# Nanobody substitutions against a DUF937 domain-containing protein

The target, a DUF937 domain-containing protein from Pseudomonadota: MAFAPEKQQQIANFHAPLIVNVVNSLSDTSLRPGLEQVLKASAENGWENLVGAIRKVLKGQRDSSILKGLDEEDQIIIDAILKGIQNPATMPDPNQEADPSMAAPMLAQLISGASKGDTNALSMLGQMAEQMSTTQGDLARFSTLIKPLVDGERDIDKLCDKIGPTGESLIKAILEELSKLDLH

The starting nanobody, numbered sequentially along its chain: QVQLVESGGGLVQAGGSLRLSCAASGFTLSGAIVWWYRQAPGKEREWVAAIITGEGKTWYADSVKGRFTISRDNAKNTVYLQMNSLKPEDTAVYYCNVRRSILAGLLIKYWGQGTQVTVSA

Predicted starting complex, target first:
Amino acid sequence: MAFAPEKQQQIANFHAPLIVNVVNSLSDTSLRPGLEQVLKASAENGWENLVGAIRKVLKGQRDSSILKGLDEEDQIIIDAILKGIQNPATMPDPNQEADPSMAAPMLAQLISGASKGDTNALSMLGQMAEQMSTTQGDLARFSTLIKPLVDGERDIDKLCDKIGPTGESLIKAILEELSKLDLH
Amino acid sequence: QVQLVESGGGLVQAGGSLRLSCAASGFTLSGAIVWWYRQAPGKEREWVAAIITGEGKTWYADSVKGRFTISRDNAKNTVYLQMNSLKPEDTAVYYCNVRRSILAGLLIKYWGQGTQVTVSA
């Protein structure tokens, strides 16, 4: 079978934040400005075909012709979106707790490594910060906090001083993950 | 500078083996999905193997299952494609493709330049 159910689920889980964001934005228009920024940045970073298909879904298309011309990963993402529209219970769970916490374990691990002198972790964080700085909203504002976090800043009031709700949730999740790494 | 560089291609007789490498520089491969694609002359590009680098989960196209193995070496920031029992039908340019998702689903995709694999009868 070309797309085994386990493969489809694993790839959908990897992309759960995007899938859930698209599906929820159909009934919650307050999500649309943030979603549009993510889609624009993704298209600029090589995902033009997927973004085009997502925009068709946002306009109301639901038929399988949306999948034409998409690669395997893009087809799995769109199929998960279409299934989630029909039955929200089929959507991958982007969090077992608060989101945007899906990125927090990875960021905490990189921050911890960089603070201990791991030059690969520091290089990765620098590139992530650069790419985030080309977006708008809380993600761009959060990019300026990566260096303080590597330098050991943990005071949530200082970190969240100029941060909106989405960035605050991410910072809180990162601090929680960092505290787990420090115990071990 | 972000780069993906494939290597390890070449000419090999049917039944032989090659190991392809996809080395990343300018970013770490952890937290990505890495796909190997191939494109024979006059044909569309097709996937052959993939790995989710975080968990190490893998999958393969039916045409290569049992013969090809994808793996990763995080210390070298490299993904490999071990190709055994090669057939003339495996002749193609092989590309690695890296898909990253950062912070709330911002997606970034990279392609390598490709490495030629030629399998003679």
């Amino acid at each position: 079978m070309a797309f085994a159910p386990e493969k489809q689920q694993q790839i959908a889980n990897f992309h759960a934040p995007l899938i859930v964001n698209v599906v929820n934005s159909l009934s919650d228009t307050s999500l649309r400005p943030g979603l549009e920024q993510v889609l624009k940045a993704s298209a600029e970073n090589g995902w033009e075909n997927l973004v085009g298909a997502i925009r068709k879904v946002l306009k109301g298309q639901r038929d399988s012709s949306i999948l034409k011309g998409l690669d395997e990963e893009d087809q799995i993402i769109i199929d998960a979106i279409l299934k989630g529209i029909q039955n929200p219970a089929t959507m991958p769970d982007p969090n077992q707790e608060a989101d945007p916490s899906m990125a927090a374990p990875m960021l905490a691990q990189l921050i911890s490594g960089a603070s201990k002198g791991d030059t690969n972790a520091l290089s990765m964080l620098g590139q992530m910060a650069e790419q985030m700085s080309t977006t708008q909203g809380d993600l761009a504002r959060f990019s300026t906090l990566i260096k303080p976090l590597v330098d050991g800043e943990r005071d949530i009031d200082k970190l969240c001083d100029k941060i909106g709700p989405t960035g605050e949730s991410l910072i809180k999740a990162i601090l929680e993950e960092l505290s787990k790494l420090d115990l071990h | 500078q972000v780069q993906l560089v494939e290597s390890g291609g070449g000419l090999v007789q049917a039944g032989g083996s090659l190991r392809l490498s996809c080395a990343a520089s300018g970013f770490t491969l952890s937290g990505a999905i890495v796909w190997w694609y191939r494109q024979a002359p006059g044909k569309e590009r097709e996937w052959v193997a993939a790995i989710i680098t975080g968990e190490g989960k893998t999958w393969y196209a039916d045409s290569v299952k049992g013969r090809f193995t994808i793996s990763r070496d995080n210390a070298k920031n490299t993904v490999y494609l071990q190709m055994n029992s090669l057939k003339p039908e495996d002749t193609a340019v092989y590309y690695c493709n890296v898909r990253r998702s950062i912070l709330a689903g911002l997606l970034i995709k990279y392609w390598g330049q490709g490495t030629q694999v030629t399998v003679s009868a």

All structures and binding outcomes here are computed predictions, and none has been measured in an experiment.

## Around CDR1

Problem: What happens when the starting nanobody receives p.Gly26Gln and p.Gly31Arg in CDR1, with p.Ile108Pro in CDR3?

Solution: Predicted binding is weaker. Originally, Gly26 makes no lasting contact, Gly31 grazes target Phe14, and Ile108 packs against target Asn45 while its backbone hydrogen-bonds to target Trp47. The variant has no reliable pose. Proline may distort that backbone, though either lost glycine could also matter. The start remains the working design.

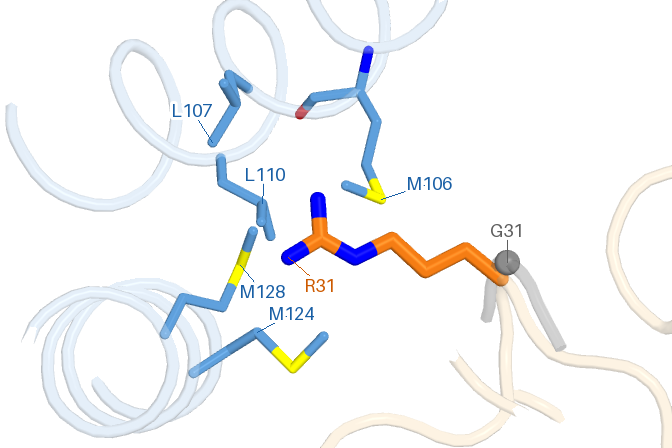
The p.Gly31Arg site, laid onto the earlier pose near target Met106, Met124 and Met128, with the old side chain gray, the new one orange and target residues blue. Dashes in these pictures mark polar contacts in a single prediction; the text counts only contacts that most of the models share.

Problem: How does p.Gly26Arg in CDR1 fare with p.Gly105Ser and p.Ile108Tyr in CDR3?

Solution: The combination is computed to be unfavorable and is dropped. Gly105 lies lightly against target Pro17, Leu18, Val38 and Ser42, where even serine might crowd the loop. Tyrosine also needs more room than Ile108 beside target Asn45. Without a dependable pose, both explanations remain guesses.

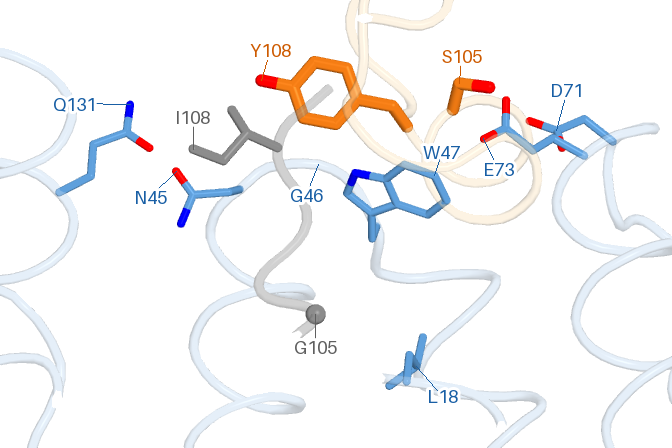
Substitutions p.Ile108Tyr and p.Gly105Ser, laid onto the earlier pose near target Leu18, Asn45 and Trp47.

Problem: What follows from p.Gly26Pro and p.Phe27Trp in CDR1, plus p.Leu103Asp in CDR3?

Solution: This variant is expected to be a weaker binder, so the start stays. It cannot be placed with confidence. Neither original CDR1 residue holds the target steadily, whereas Leu103 packs against target Met132 and Leu139. Burying a charge among those oily side chains is costly, making aspartate a plausible but unproven cause.

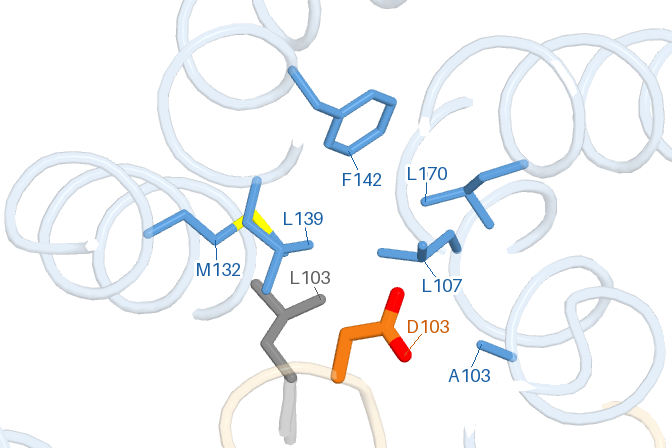
Substitution p.Leu103Asp, with target Met132, Leu139 and Phe142.

Problem: What is the effect of pairing p.Ile33Tyr in CDR1 with p.Ile52Val in CDR2?

Solution: The pair is predicted to be damaging and is not kept. Ile33 rests on target Ile11 and Phe14, and Ile52 on Gln10 of the same target helix. No trustworthy pose emerges. Tyrosine may be too bulky for its spot, or valine too short for its own.

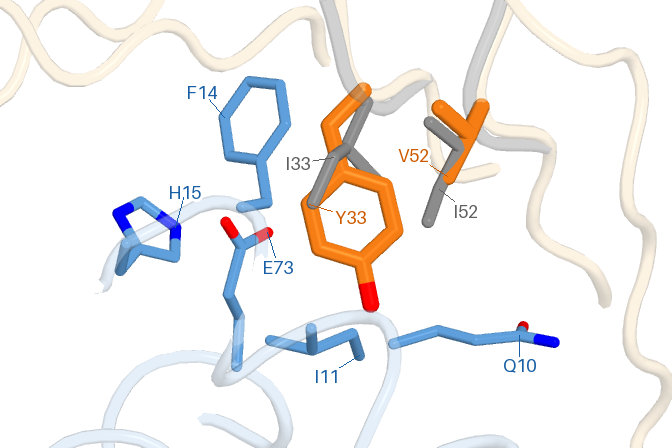
Substitutions p.Ile33Tyr and p.Ile52Val, laid onto the earlier pose beside target Gln10, Ile11 and Phe14.

## Along CDR3

Problem: What does p.Leu106Ile, alone in CDR3, do?

Solution: Predicted binding is much stronger, and this becomes the working design. Leu106 packs on target Ala41 and Ser42. Ile106 keeps Ala41 and reaches target Val38 and Leu139, while binder Leu107 gains packing on target His15. Isoleucine is the same size as leucine but branches nearer the backbone, a shape that apparently fits this hydrophobic patch better.

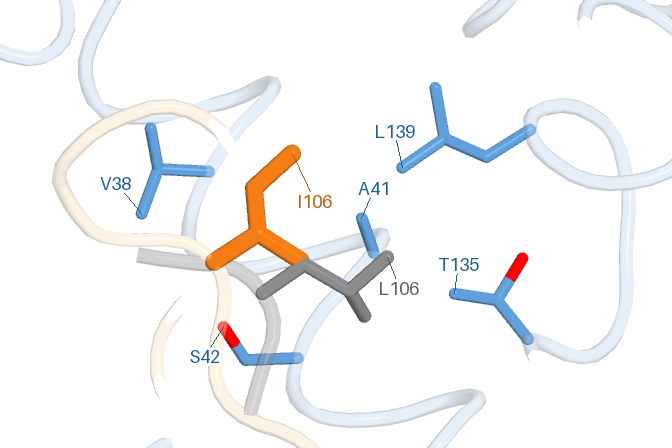
Substitution p.Leu106Ile, with target Val38, Ala41, Ser42 and Leu139.

Problem: How does CDR3 respond to p.Ala104Gly, p.Ile106Pro and p.Ile108Ala?

Solution: The set is computed to be highly unfavorable and is discarded. In the working design, Ala104 packs on target Ala98, Ile106 sits in its hydrophobic patch, and Ile108 lies against target Asn45 and Thr135. Each substitution removes nonpolar surface, and glycine and proline change the loop's flexibility, which together may explain why no convincing pose forms.

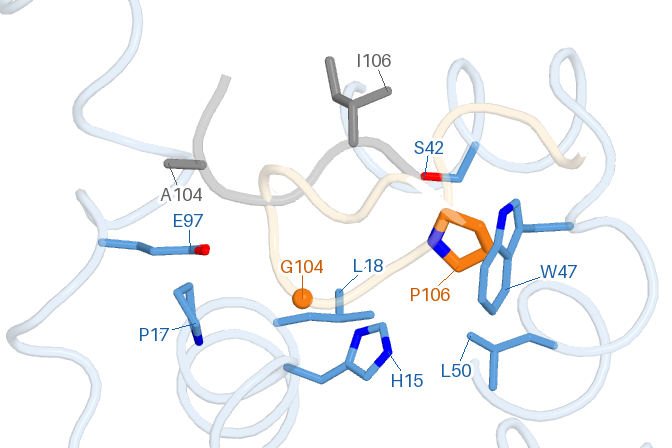
Substitutions p.Ile106Pro and p.Ala104Gly, laid onto the earlier pose near target His15, Leu18 and Ser42.

Problem: What comes of p.Ile52Arg and p.Trp59Glu in CDR2, together with p.Lys109Phe in CDR3?

Solution: A much weaker binder is expected, and the working design stands. Ile52 and Trp59 cover target Lys7, Gln10 and Ile11. Lys109 pairs its backbone with target Asn45, packs on target Gly46 and Trp47, and forms a salt bridge with target Asp71. The variant's placement is uncertain, but it puts charges where nonpolar groups fit and removes a charge that had a partner.

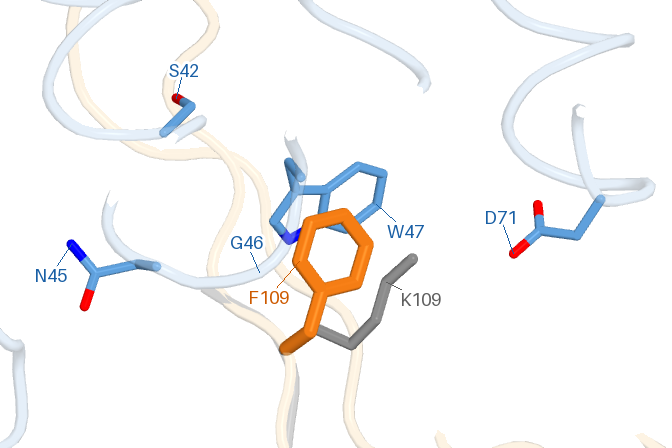
Substitution p.Lys109Phe, laid onto the earlier pose beside target Asn45, Trp47 and Asp71.

Problem: Where do p.Lys57Arg in CDR2 and p.Arg100Tyr and p.Ile106Leu in CDR3 lead?

Solution: Predicted binding is far weaker, so none is retained. Beforehand, Lys57 packs on target Gln10 and Arg100 hydrogen-bonds to target Thr134; afterward, there is no reliable pose. Restoring Leu106 undoes a large predicted gain and probably contributes, leaving the effects of the other substitutions unknown.

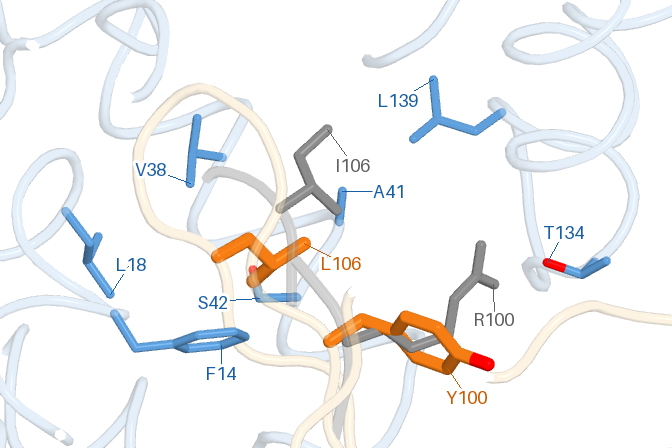
Substitutions p.Ile106Leu and p.Arg100Tyr, laid onto the earlier pose with target Val38, Ala41, Thr134 and Leu139.

Problem: What results from p.Leu103Lys, p.Gly105Ser and p.Lys109Trp, all in CDR3?

Solution: They are predicted to be severely damaging and are set aside. Leu103 in the working design lies on target Met128 and Met132, Gly105 skims target Val38, Ser42 and Pro100, and Lys109 pairs with target Asp71. The variant finds no dependable pose. A charge among methionines, crowding at 105 or the missing salt bridge could each be responsible.

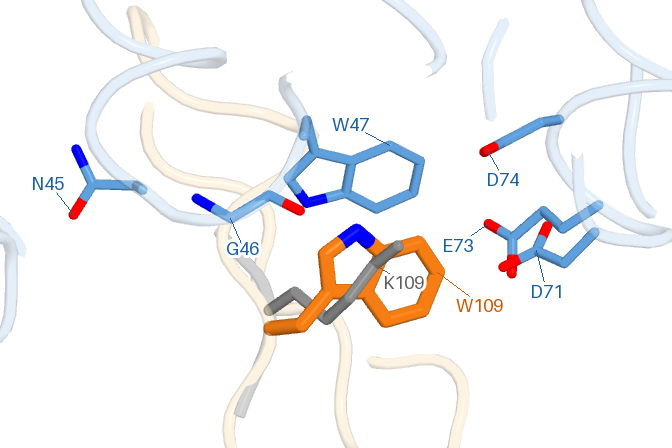
Substitution p.Lys109Trp, laid onto the earlier pose near target Trp47, Asp71 and Glu73.

Problem: How do the CDR3 substitutions p.Arg100Gly and p.Leu107Gly affect the complex?

Solution: The change is computed to be very unfavorable, leaving the working design as it is. Leu107 nestles among target His15, Leu18 and Trp47, with a backbone hydrogen bond to target Ser42, while Arg100 bonds to target Thr134. Glycines offer no side chains and loosen the loop, which may be why the pose becomes uncertain.

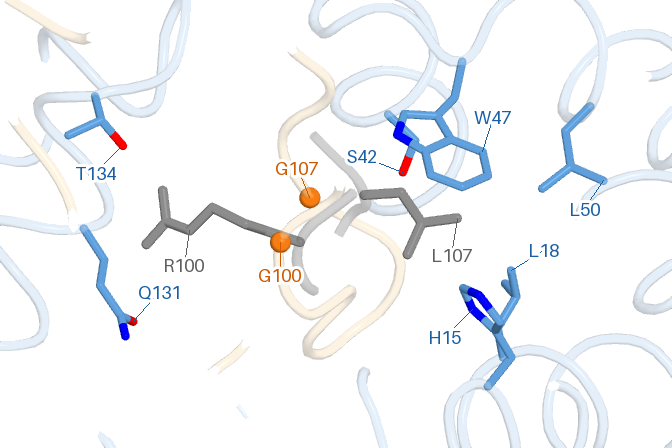
Substitutions p.Leu107Gly and p.Arg100Gly, laid onto the earlier pose with target His15, Leu18, Trp47 and Thr134.

Problem: What happens with p.Ser101Asp, p.Gly105Pro and p.Leu107Pro in the same loop?

Solution: This variant is expected to bind far more weakly and goes no further. Ser101 only brushes target Phe14, and Gly105 also makes light contact, but Leu107 grips with both side chain and backbone. No credible pose is found. Prolines might prevent the loop from taking its bound shape, and aspartate is an unlikely partner for an aromatic face.

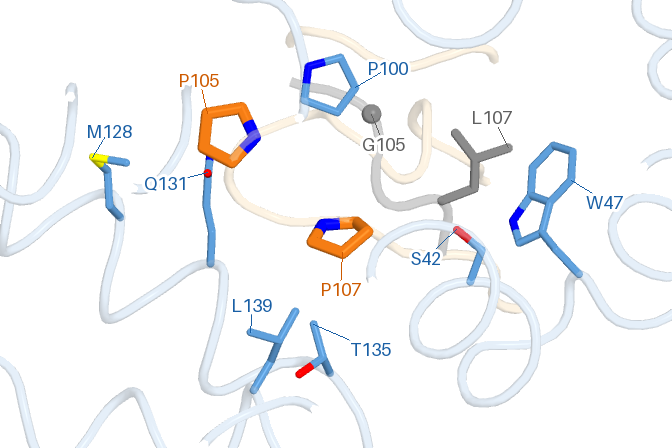
Substitutions p.Leu107Pro and p.Gly105Pro, laid onto the earlier pose near target Ser42, Trp47 and Pro100.

## The target's first helix and its methionines

Problem: How does p.Lys57Ser in CDR2 fare alongside p.Ile102Leu in CDR3?

Solution: The pair is predicted to be advantageous and enters the working design. Where Lys57 packs on target Gln10, Ser57 hydrogen-bonds to it, and the backbone of binder Thr58 gains a hydrogen bond to target Lys7. Position 102 exchanges faint contacts with target Gln131, Thr135 and Leu139 for faint ones with target Met106, Met124 and Met128. A short polar residue may let CDR2 settle closer, although the two effects cannot be separated.

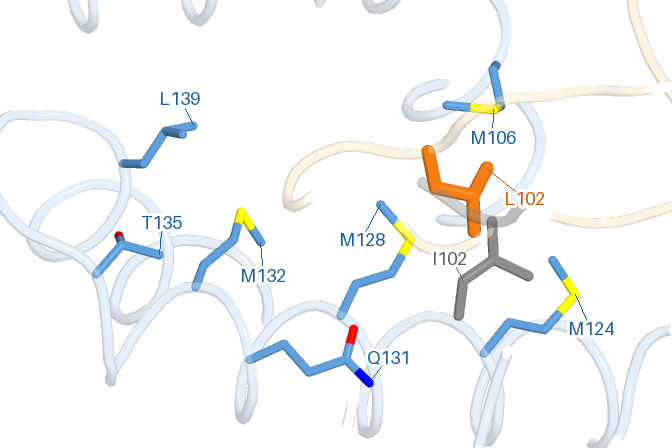
Substitution p.Ile102Leu, with target Met124, Met128, Gln131 and Thr135.

Problem: What follows from p.Ile33Leu in CDR1 with p.Leu103Phe and p.Ile108Val in CDR3?

Solution: Predicted binding is stronger, and all three carry forward. Leu103 packs on target Ala103, Leu107 and Met132, whereas Phe103 meets target Met102, Met128, Gln131 and Met132 and makes a backbone hydrogen bond to Gln131. Flexible methionines mold well around aromatic rings, so this may help, though no substitution is isolated.

Val108 keeps target Asn45, trades target Met124 for Thr135 and restores the backbone bond to target Trp47. The backbone of binder Ala104 gains a bond to target Asn21. There are losses too: Leu33 keeps target Phe14 but releases Ile11, binder Trp35 loses its hydrogen bond to target Glu73, and binder Trp47 leaves target Glu72.

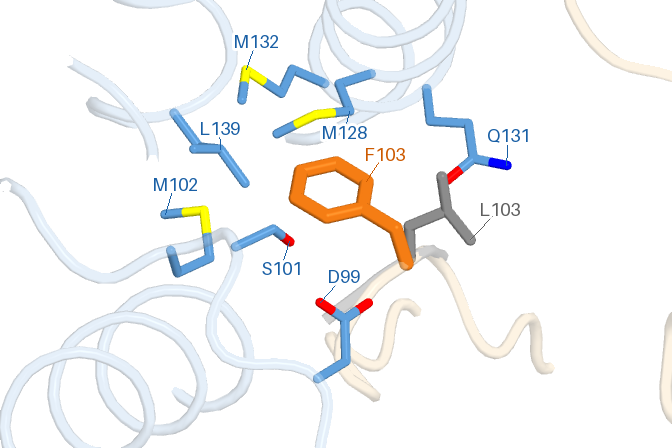
Substitution p.Leu103Phe, with target Met102, Met128, Gln131 and Met132.

Problem: What do the adjacent CDR1 substitutions p.Gly31Tyr and p.Ala32Tyr do?

Solution: They are computed to be strongly unfavorable and are not adopted. Both original residues graze target Phe14; Tyr31 now packs on it, while Tyr32 still only grazes it. Binder Ile106 gains target Ala41, but Phe103 loses target Met102 and its backbone bond to target Gln131. The added bulk may shift the nanobody at the expense of CDR3.

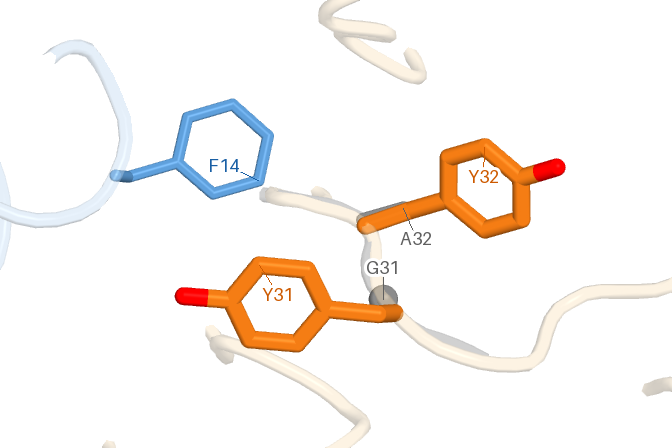
Substitutions p.Gly31Tyr and p.Ala32Tyr beside target Phe14.

## Charged and nonpolar contacts of CDR1 and CDR3

Problem: What is the effect of p.Arg99Trp alone, at the base of CDR3?

Solution: A far weaker binder is expected, so Arg99 stays. Arginine packs on target Trp47 and Glu73 and forms a salt bridge with Glu73. Trp99 instead lies against target Met106, Met128 and Met132, in a different pose. Tryptophan cannot balance an acidic partner, which suggests that arginine's charge helps orient the nanobody.

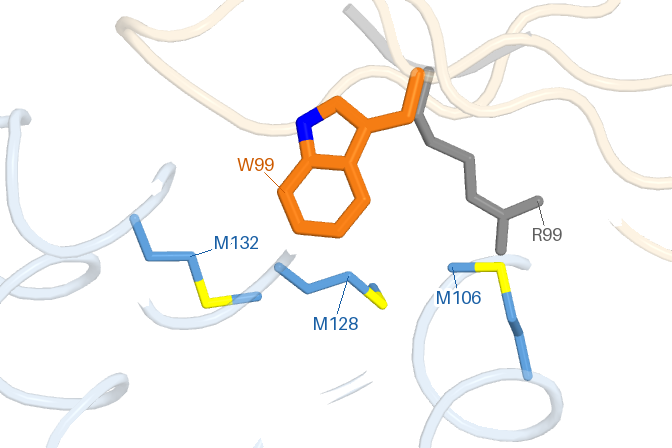
Substitution p.Arg99Trp, with the old binder laid onto the new pose beside target Met106, Met128 and Met132.

Problem: How does p.Trp35Asn in CDR1 combine with p.Phe103Trp in CDR3?

Solution: The pairing is predicted to be highly damaging and is dropped. Position 35 trades packing on target Phe3 for a hydrogen bond to target Glu73, and Trp103 leaves the methionines and Gln131 for target Ala98 and Ala103. Binder Leu33 gains target Ile11 and Glu73, and binder Trp59 gains target Gln10. However, binder Trp47 loses target Phe3, and the hydrogen bonds from Ser57 and Thr58 disappear. Either the lost ring at 35 or the larger ring at 103 might drive this rearrangement.

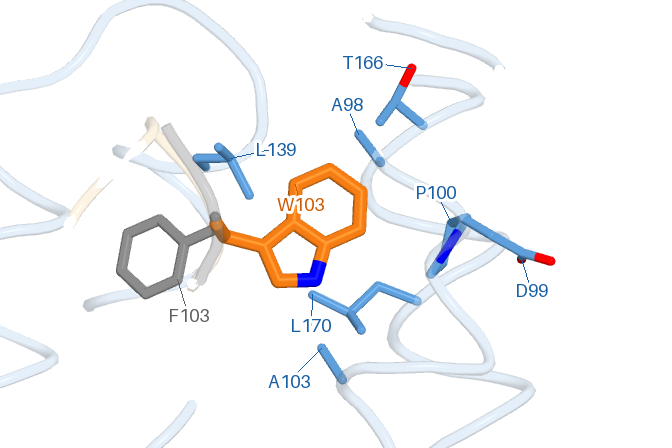
Substitution p.Phe103Trp, with the old binder laid onto the new pose near target Ala98, Ala103 and Leu139.

Problem: What comes of p.Gly26Pro and p.Gly31Ile in CDR1, with p.Leu107Ile in CDR3?

Solution: Predicted binding is much weaker, and the working design is unchanged. Position 26 still only skims target Thr134, now also Glu130, and position 31 still brushes target Phe14. Ile107 keeps target Leu18, Trp47 and the backbone bond to Ser42 but loses target His15. Binder Ile106 gains target Ala41, while Phe103 loses packing on target Met102 and Gln131. These modest shifts do not fully explain so large a drop.

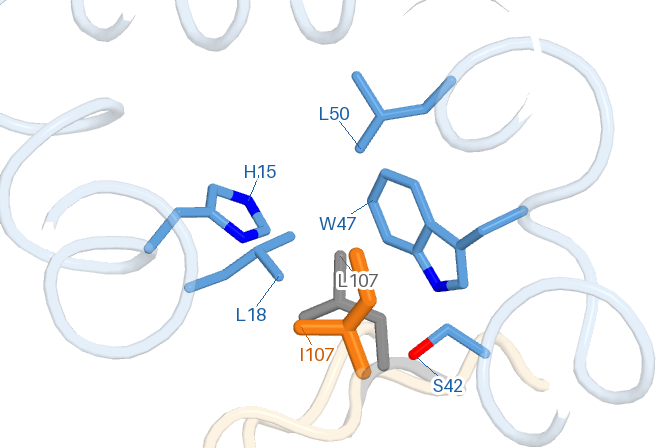
Substitution p.Leu107Ile, with target His15, Leu18, Ser42 and Trp47.

## The whole interface

The best design carries p.Ile33Leu, p.Lys57Ser, p.Ile102Leu, p.Leu103Phe, p.Leu106Ile and p.Ile108Val. Its interface is modelled with confidence, and its predicted binding is far stronger than the start's.

Its sequence: QVQLVESGGGLVQAGGSLRLSCAASGFTLSGALVWWYRQAPGKEREWVAAIITGEGSTWYADSVKGRFTISRDNAKNTVYLQMNSLKPEDTAVYYCNVRRSLFAGILVKYWGQGTQVTVSA

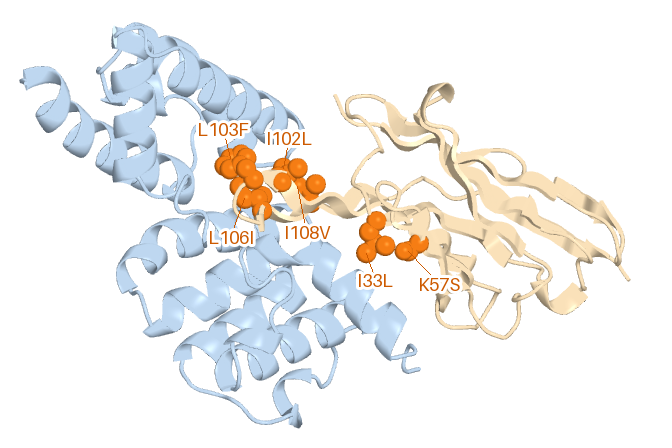
The final complex, with the target pale blue, the binder pale orange and side chains that differ from the start as orange spheres.

The predictions favor a hydrophobic CDR3 with closely fitted side chains. Binder Ile106 meets target Val38, Met102 and Leu139, Leu107 sits among target His15, Leu18 and Trp47, and Phe103 lies against the target's methionines. Backbone hydrogen bonds from Phe103, Ala104, Leu107, Val108 and Lys109 secure the loop, while Arg99 supplies a positive charge for target Glu73 and Arg100 bonds to target Thr134.

At the target's N-terminal end, they favor aromatic cover of Phe3 by binder Trp35, Trp47 and Trp59, an aliphatic residue at binder position 33 against target Phe14, and a small polar residue at 57 for target Gln10.

The clearest evidence, from single substitutions, supports isoleucine over leucine at 106 and arginine over tryptophan at 99. Less certainly, since these changes come in groups, the predictions argue against charge or tryptophan at 103, bulk at 31 and 32, replacing Gly26, Gly105, Leu107 or Lys109, and adding prolines or glycines to CDR3.